Biochemist: The target is a histidine kinase/HSP90-like ATPase domain-containing protein from an Actinomycetes bacterium: MCEITLVAGDGVRELSARNPEAAESLVVTCLEAINNAVRHGEATRIDVSINFAEEDVLKVVISSNGVPLDSPVPGLGMTMFDDLTIEWRLSKDTPTTFTGFISARELTETEDNIRAF

The starting minibinder is: MKKKKNIVTARVPPGLDEDDLKNAYTITVELPAADEEKFRRAFDKFVEKERERRKEKGRPPTEEDREELERAALEVAFNFLLKPPR

Co-folded model of the target and the binder:
Amino acid sequence: MCEITLVAGDGVRELSARNPEAAESLVVTCLEAINNAVRHGEATRIDVSINFAEEDVLKVVISSNGVPLDSPVPGLGMTMFDDLTIEWRLSKDTPTTFTGFISARELTETEDNIRAF
Amino acid sequence: MKKKKNIVTARVPPGLDEDDLKNAYTITVELPAADEEKFRRAFDKFVEKERERRKEKGRPPTEEDREELERAALEVAFNFLLKPPR
């Protein structure tokens, strides 16, 4: 049995309409982090919190009572998190906490042509 | 009206057998009160659709089937959370 609680802050419920790409990145990130907690951490309680940290940045916090990972485990989606988030981290404390930051910045027609920084 | 929020809970037995509640996934979402009935109806429809799909397979659920069901149930909840119905 696993109890999963989802809470979203102001503005998040409009995310799919505002930025469908960010909404998809958010869902995929959450599903992978939850899967890690359940399948590898044997979690029975997971709390998911989604809020805007800044106007264009989503912060996802997923805490669980699962067992922390002792070492890198191939196939846990770490490449996916690198692709979908600006930054992520996984705490090995109790509770085990995944934190991810996802860009919700609207792309402009010139975004692909922006000069290298 | 919009500011009042309710805690809405949905339960999904991993084998879709109502007797297997000890292994059920429990998904709890905080929603505006106006959306509670819509969420429950969407989730009930999801469960019924998955029961029909299970019958068509005609085999016991595998561990992979249970993982797929969990993912699908969470997708329903996330979609509802991020795109409220009109």

Structural biologist: All structures and outcomes here are computed, not measured, and reflect how a model judges each variant's interface.

Biochemist: What happens when binder Glu70 goes to Pro and Lys83 to Ile?

Structural biologist: Glu70, in the second helix, grazes target Ile4 and Val38; Lys83, in the following loop, rests against target Ser16. The variant ranks worse. Pro70 makes no lasting contact, Ile83 only skims target Arg13 and Ser16, and binder Leu81 loses its backbone hydrogen bond to Arg13. Proline may disturb the helix, but either change could be responsible.

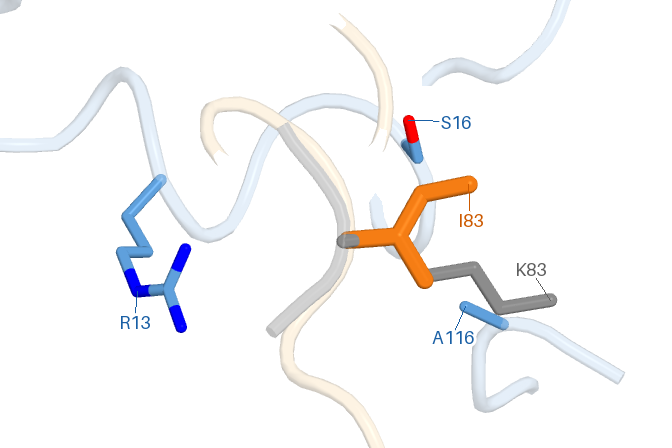
Lys83 to Ile near target Arg13 and Ser16, with the old side chain gray, the new one orange and target residues blue. Dashes in these pictures mark polar contacts in a single prediction; the text goes by what most predictions agree on, which may be fewer bonds.

Biochemist: And Ala24 to Ser with Leu82 to Arg?

Structural biologist: Loop residue Ala24 brushes target Met1 and Cys2. Leu82, ending the second helix, nestles against target Val12, Leu15, Ala23 and Leu26, and its backbone bonds to Ser16. This scores far below the parent. The model cannot place the binder reliably; I suspect the charge entering a hydrophobic patch.

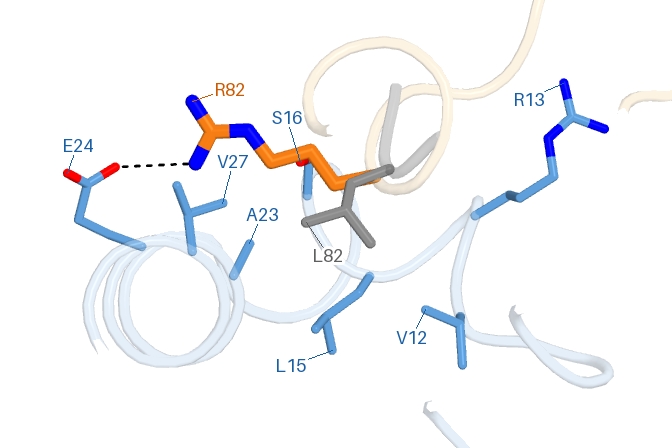
Leu82 to Arg, with target Val12, Leu15, Ser16 and Ala23.

Biochemist: What about Lys83 to Phe alone?

Structural biologist: The lysine leans only on target Ser16. This variant ranks better and becomes the parent. Phe83 keeps that contact and reaches target Ala23 and Glu24, so the ring probably covers helical surface that lysine leaves exposed.

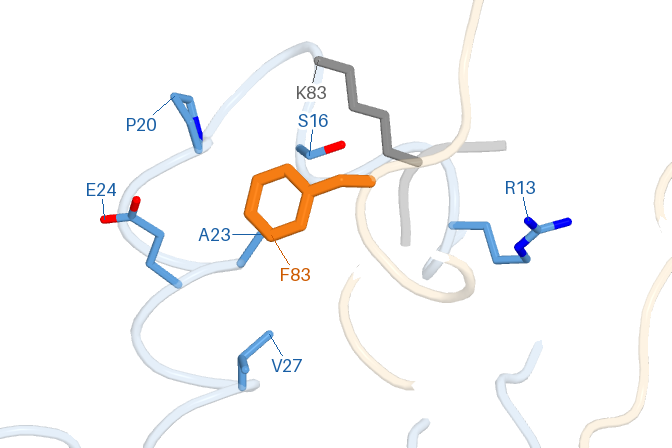
Lys83 to Phe, with target Ser16, Ala23 and Glu24.

Biochemist: How do Pro32 to Ser and Glu75 to Phe fare?

Structural biologist: Pro32, on the second strand, now just grazes target Arg13; Glu75, in the second helix, lies against target Leu31. The pair is computed to be unfavorable. Phe75 adds target Val27, but Ser32 and binder Leu81 no longer rest against Arg13. Those losses may outweigh the gain.

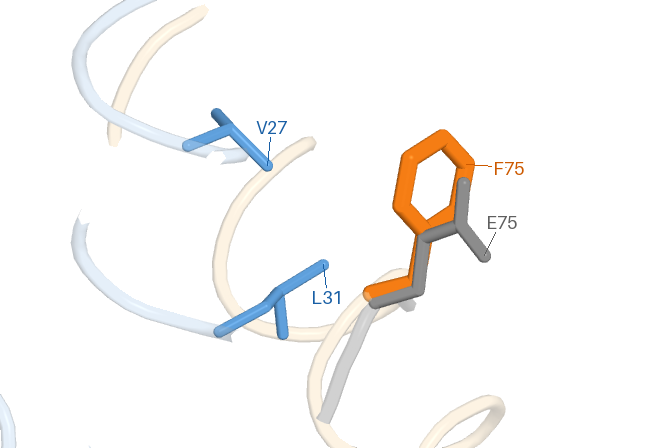
Glu75 to Phe, with target Val27 and Leu31.

Biochemist: Next, Asn23 to Leu with Phe78 to Leu?

Structural biologist: Loop residue Asn23 brushes target Met1. Phe78, in the second helix, sits among target Leu6, Val27, Cys30, Leu31, Ile34 and Val48. The variant ranks level with the parent, which stays. Leu23 remains peripheral, and Leu78 keeps all but Ile34 and Val48, suggesting this hydrophobic site needs no ring.

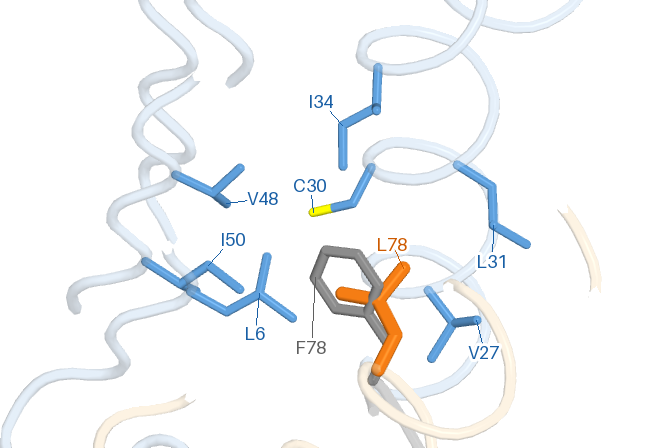
Phe78 to Leu, with target Leu6, Val27, Cys30, Leu31 and Ile34.

Biochemist: What does Arg71 to Tyr do?

Structural biologist: In this parent, Arg71 of the second helix lightly touches target Leu31, Glu32 and Asn35. The change is predicted to be tolerated, but is not kept. Tyr71 settles against Leu31, apparently adding little.

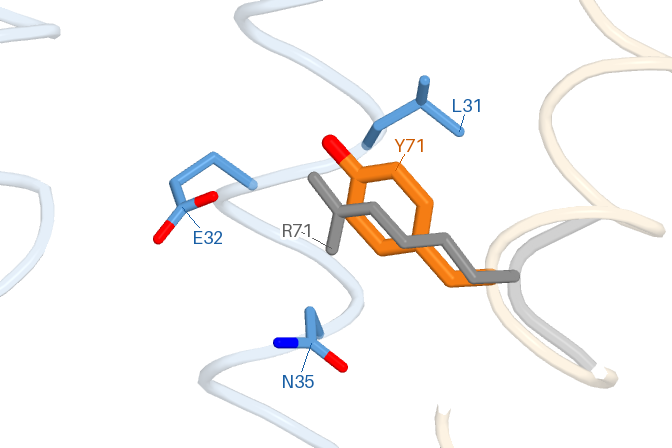
Arg71 to Tyr, with target Leu31, Glu32 and Asn35.

Biochemist: And Asp35 to Glu?

Structural biologist: Binder Asp35, in the first helix, forms a salt bridge with target Arg13. The variant scores about the same, so the parent stands. Glutamate keeps the bridge, which seems to accommodate either length.

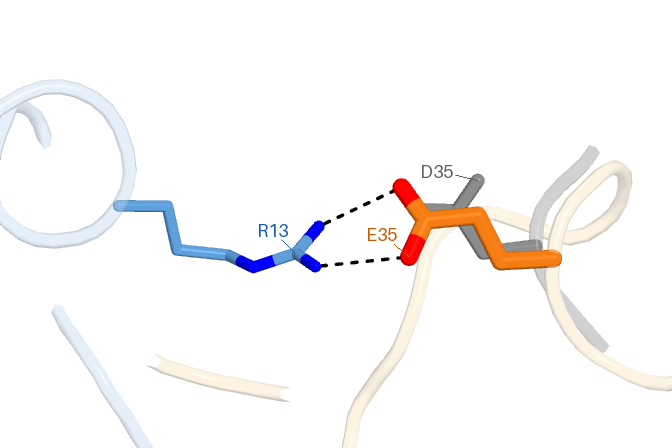
Asp35 to Glu, with target Arg13.

Biochemist: Suppose Phe83 goes to Tyr?

Structural biologist: Phe83 covers target Ser16, Ala23 and Glu24. Tyrosine ranks worse. It keeps Ser16 and makes a backbone hydrogen bond to target Arg13, but leaves Ala23 and Glu24, while binder Leu81 loses its own bond to Arg13. The polar hydroxyl may suit the ring's former seat poorly.

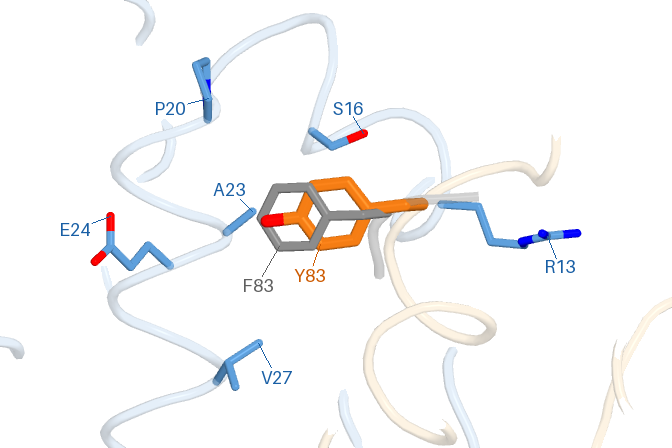
Phe83 to Tyr, with target Arg13, Ser16, Ala23 and Glu24.

Biochemist: How about Glu67 to Pro?

Structural biologist: Glu67, in the second helix, rests against target Arg39. The change is predicted to be damaging. Pro67 still touches Arg39, so contacts don't explain it; proline lacks a backbone amide hydrogen and may strain the helix.

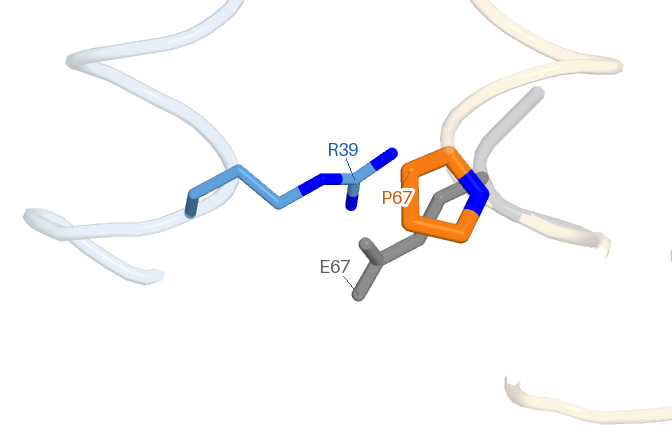
Glu67 to Pro, with target Arg39.

Biochemist: And Glu67 to Trp with Leu82 to Lys?

Structural biologist: Glu67 meets target Arg39, while Leu82 now contacts target Leu26 and Val27 and bonds to Ser16. The variant ranks far worse. Trp67 touches Val38 and Arg39, but Lys82 retains only Val27. Binder Glu70 loses a salt bridge to Arg39, and Leu81 its bond to Arg13. Charge at 82 is again a plausible cause, though tryptophan may contribute.

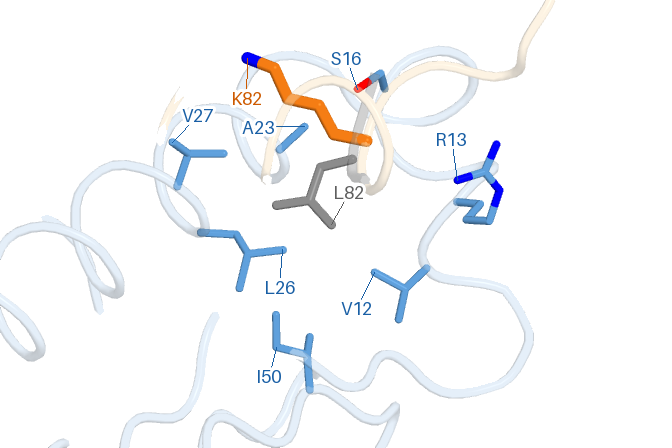
Leu82 to Lys, with target Ser16, Leu26 and Val27.

Biochemist: What comes of Glu70 to Asp?

Structural biologist: In this parent, Glu70 pairs with target Arg39. The variant scores below it. Asp70 has no lasting target contact, probably because the shorter side chain cannot reach.

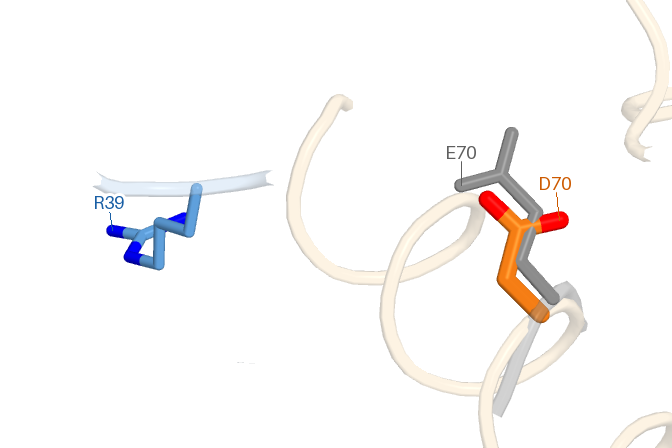
Glu70 to Asp, with target Arg39.

Biochemist: Then Phe80 to Trp with Leu82 to Gln?

Structural biologist: Phe80, late in the second helix, bonds through its backbone to target Arg13; Leu82 holds target Ser16, Leu26 and Val27. The pair is computed to be strongly unfavorable. Gln82 touches Ala23 and Leu26 without the Ser16 bond, and neither Trp80 nor binder Leu81 bonds to Arg13. Even uncharged polarity may suit 82 badly, although Trp80 could share the blame.

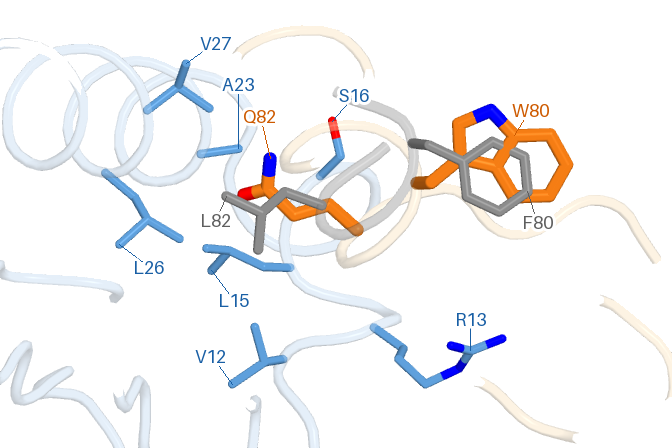
Leu82 to Gln and Phe80 to Trp, with target Arg13, Ser16, Ala23 and Leu26.

Biochemist: What about Phe78 to Leu with Asn79 to Arg?

Structural biologist: Phe78 occupies the hydrophobic site around target Leu6, Cys30 and Leu31; its helical neighbor Asn79 skims target Val27. This is predicted to be advantageous, and both changes enter the parent. Leu78 keeps the heart of that site, while Arg79 lies along Val27 and forms a salt bridge with target Glu24. That bridge is a likely reason, since Leu78 brought no gain beside Leu23, but neither change appears alone.

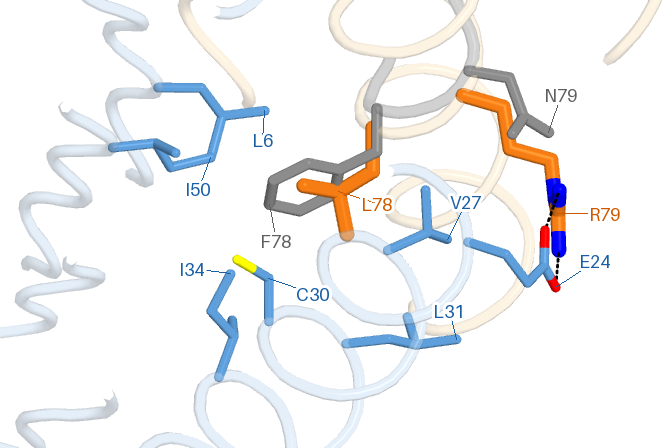
Phe78 to Leu and Asn79 to Arg, with target Leu6, Glu24, Val27, Cys30 and Leu31.

Biochemist: How does Glu67 to Tyr compare?

Structural biologist: Glu67 still leans on target Arg39. The variant ranks about equal and is not carried forward. Tyr67 keeps the contact, and binder Glu64 gains a salt bridge to Arg39, so charge at 67 seems dispensable.

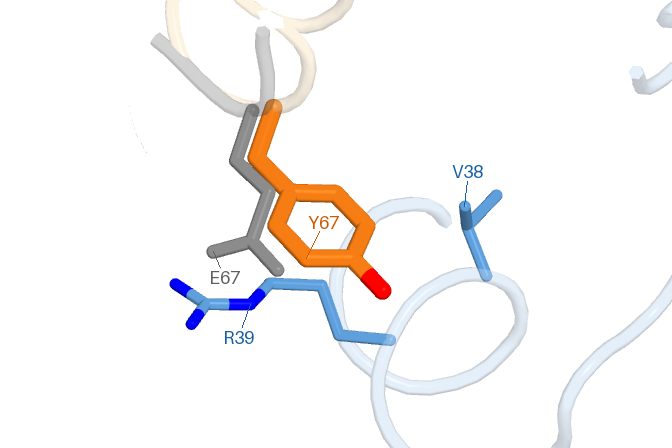
Glu67 to Tyr, with target Val38 and Arg39.

Biochemist: And Asp44 to Ala?

Structural biologist: Asp44, in the first helix, has no lasting contact with the target. The change is computed to be neutral, leaving the parent in place. Alanine makes none either, which probably explains it.

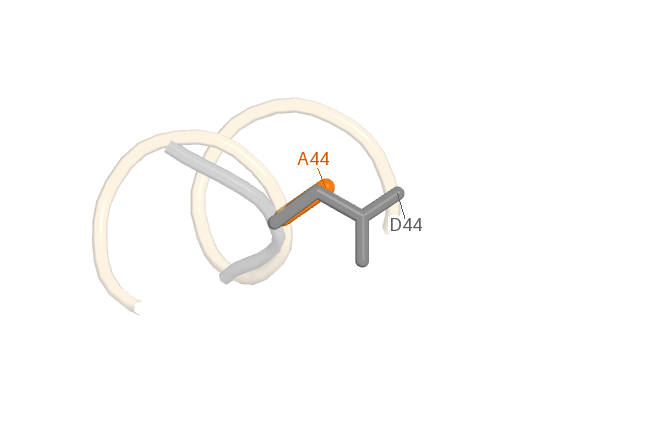
Asp44 to Ala, with no target residue close enough to draw.

Biochemist: What of Glu70 to Phe with Arg71 to Tyr?

Structural biologist: Glu70 bridges to target Arg39; Arg71 now bridges to target Glu32 and lies against Leu31. The variant scores below the parent. Phe70 meets target Ile4 and Tyr71 hydrogen-bonds to target Asn35, but both salt bridges vanish. Given the Asp70 result, I suspect the loss at Arg39.

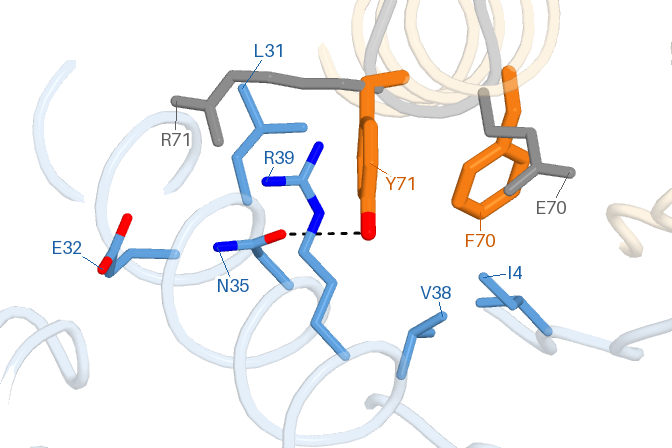
Arg71 to Tyr and Glu70 to Phe, with target Ile4, Glu32, Asn35 and Arg39.

Biochemist: And Val29 to Tyr with Phe80 to Tyr?

Structural biologist: Val29, on the second strand, touches target Leu6, and Phe80's backbone bonds to target Arg13. Together the changes rank worse. Tyr29 adds target Ala8, but binder Glu30 loses its backbone pairing with Leu6, and Tyr80 lets go of Arg13. A bulky ring may crowd the paired strands, though either loss could matter.

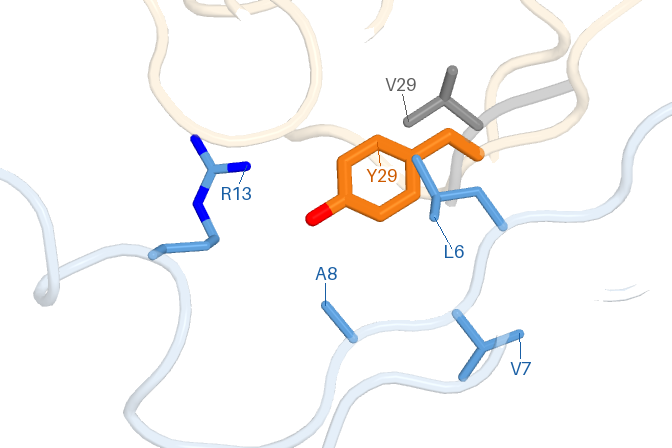
Val29 to Tyr, with target Leu6, Val7, Ala8 and Arg13.

Biochemist: What does Arg71 to Tyr do alone on this parent?

Structural biologist: Arg71 engages target Leu31 and Glu32. The change is predicted to be tolerated, without displacing the parent. Tyr71 trades the salt bridge for contact with target Asn35 and keeps Leu31. That points to Phe70 as the problem when the two are combined.

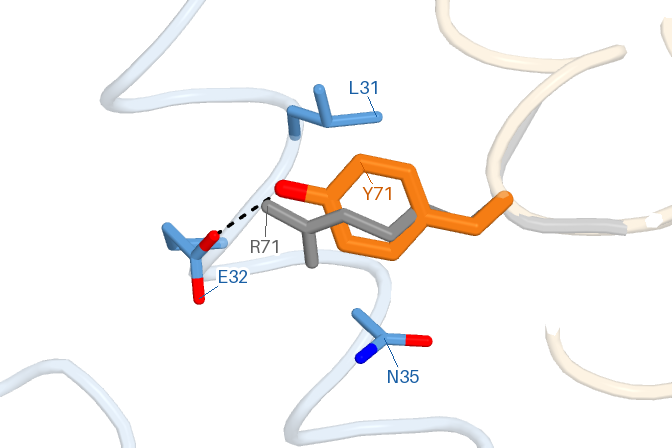
Arg71 to Tyr, with target Leu31, Glu32 and Asn35.

Biochemist: Which design ranks best overall?

Structural biologist: The one carrying Phe78 to Leu, Asn79 to Arg and Lys83 to Phe. It ranks far above the start, with a confidently predicted interface. Its sequence is: MKKKKNIVTARVPPGLDEDDLKNAYTITVELPAADEEKFRRAFDKFVEKERERRKEKGRPPTEEDREELERAALEVALRFLLFPPR

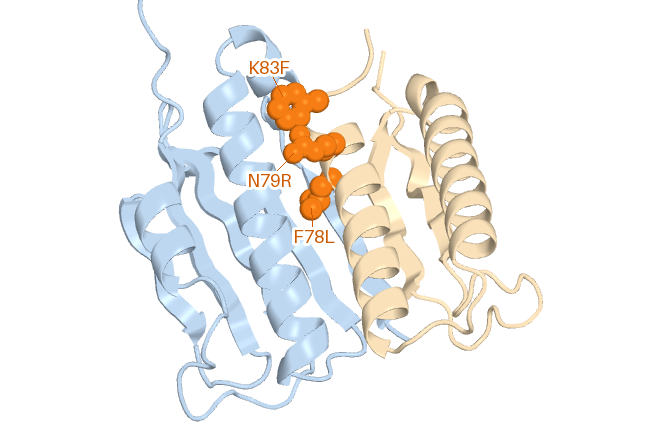
The final complex, with the target pale blue, the binder pale orange and side chains that differ from the start as orange spheres.

Biochemist: So what does this target want from a binder?

Structural biologist: The predictions favor a strand paired with the target's, through backbone bonds from binder Thr26, Thr28 and Glu30 to target Cys2, Ile4 and Leu6. Beside it, a helix presents hydrophobic side chains: Leu74 against target Leu31 and Ile34, leucine or phenylalanine at 78, and Leu82 against target Leu26 and Val27. Phenylalanine at 83 covers the target helix around Ala23.

Around that core, they favor glutamate at 70 to reach target Arg39 and, probably, arginine at 79 for target Glu24. The best design also holds target Arg13 with Asp35, where glutamate serves equally, and with the backbones of Phe80 and Leu81. Binder positions 67 and 71 accept tyrosine, and 44 accepts alanine.

They disfavor proline within the second helix, a shorter acid or a ring at 70, and tyrosine at 83. Above all, they argue against polar or charged residues at 82: every such variant ranks far worse, though each also carries a second change.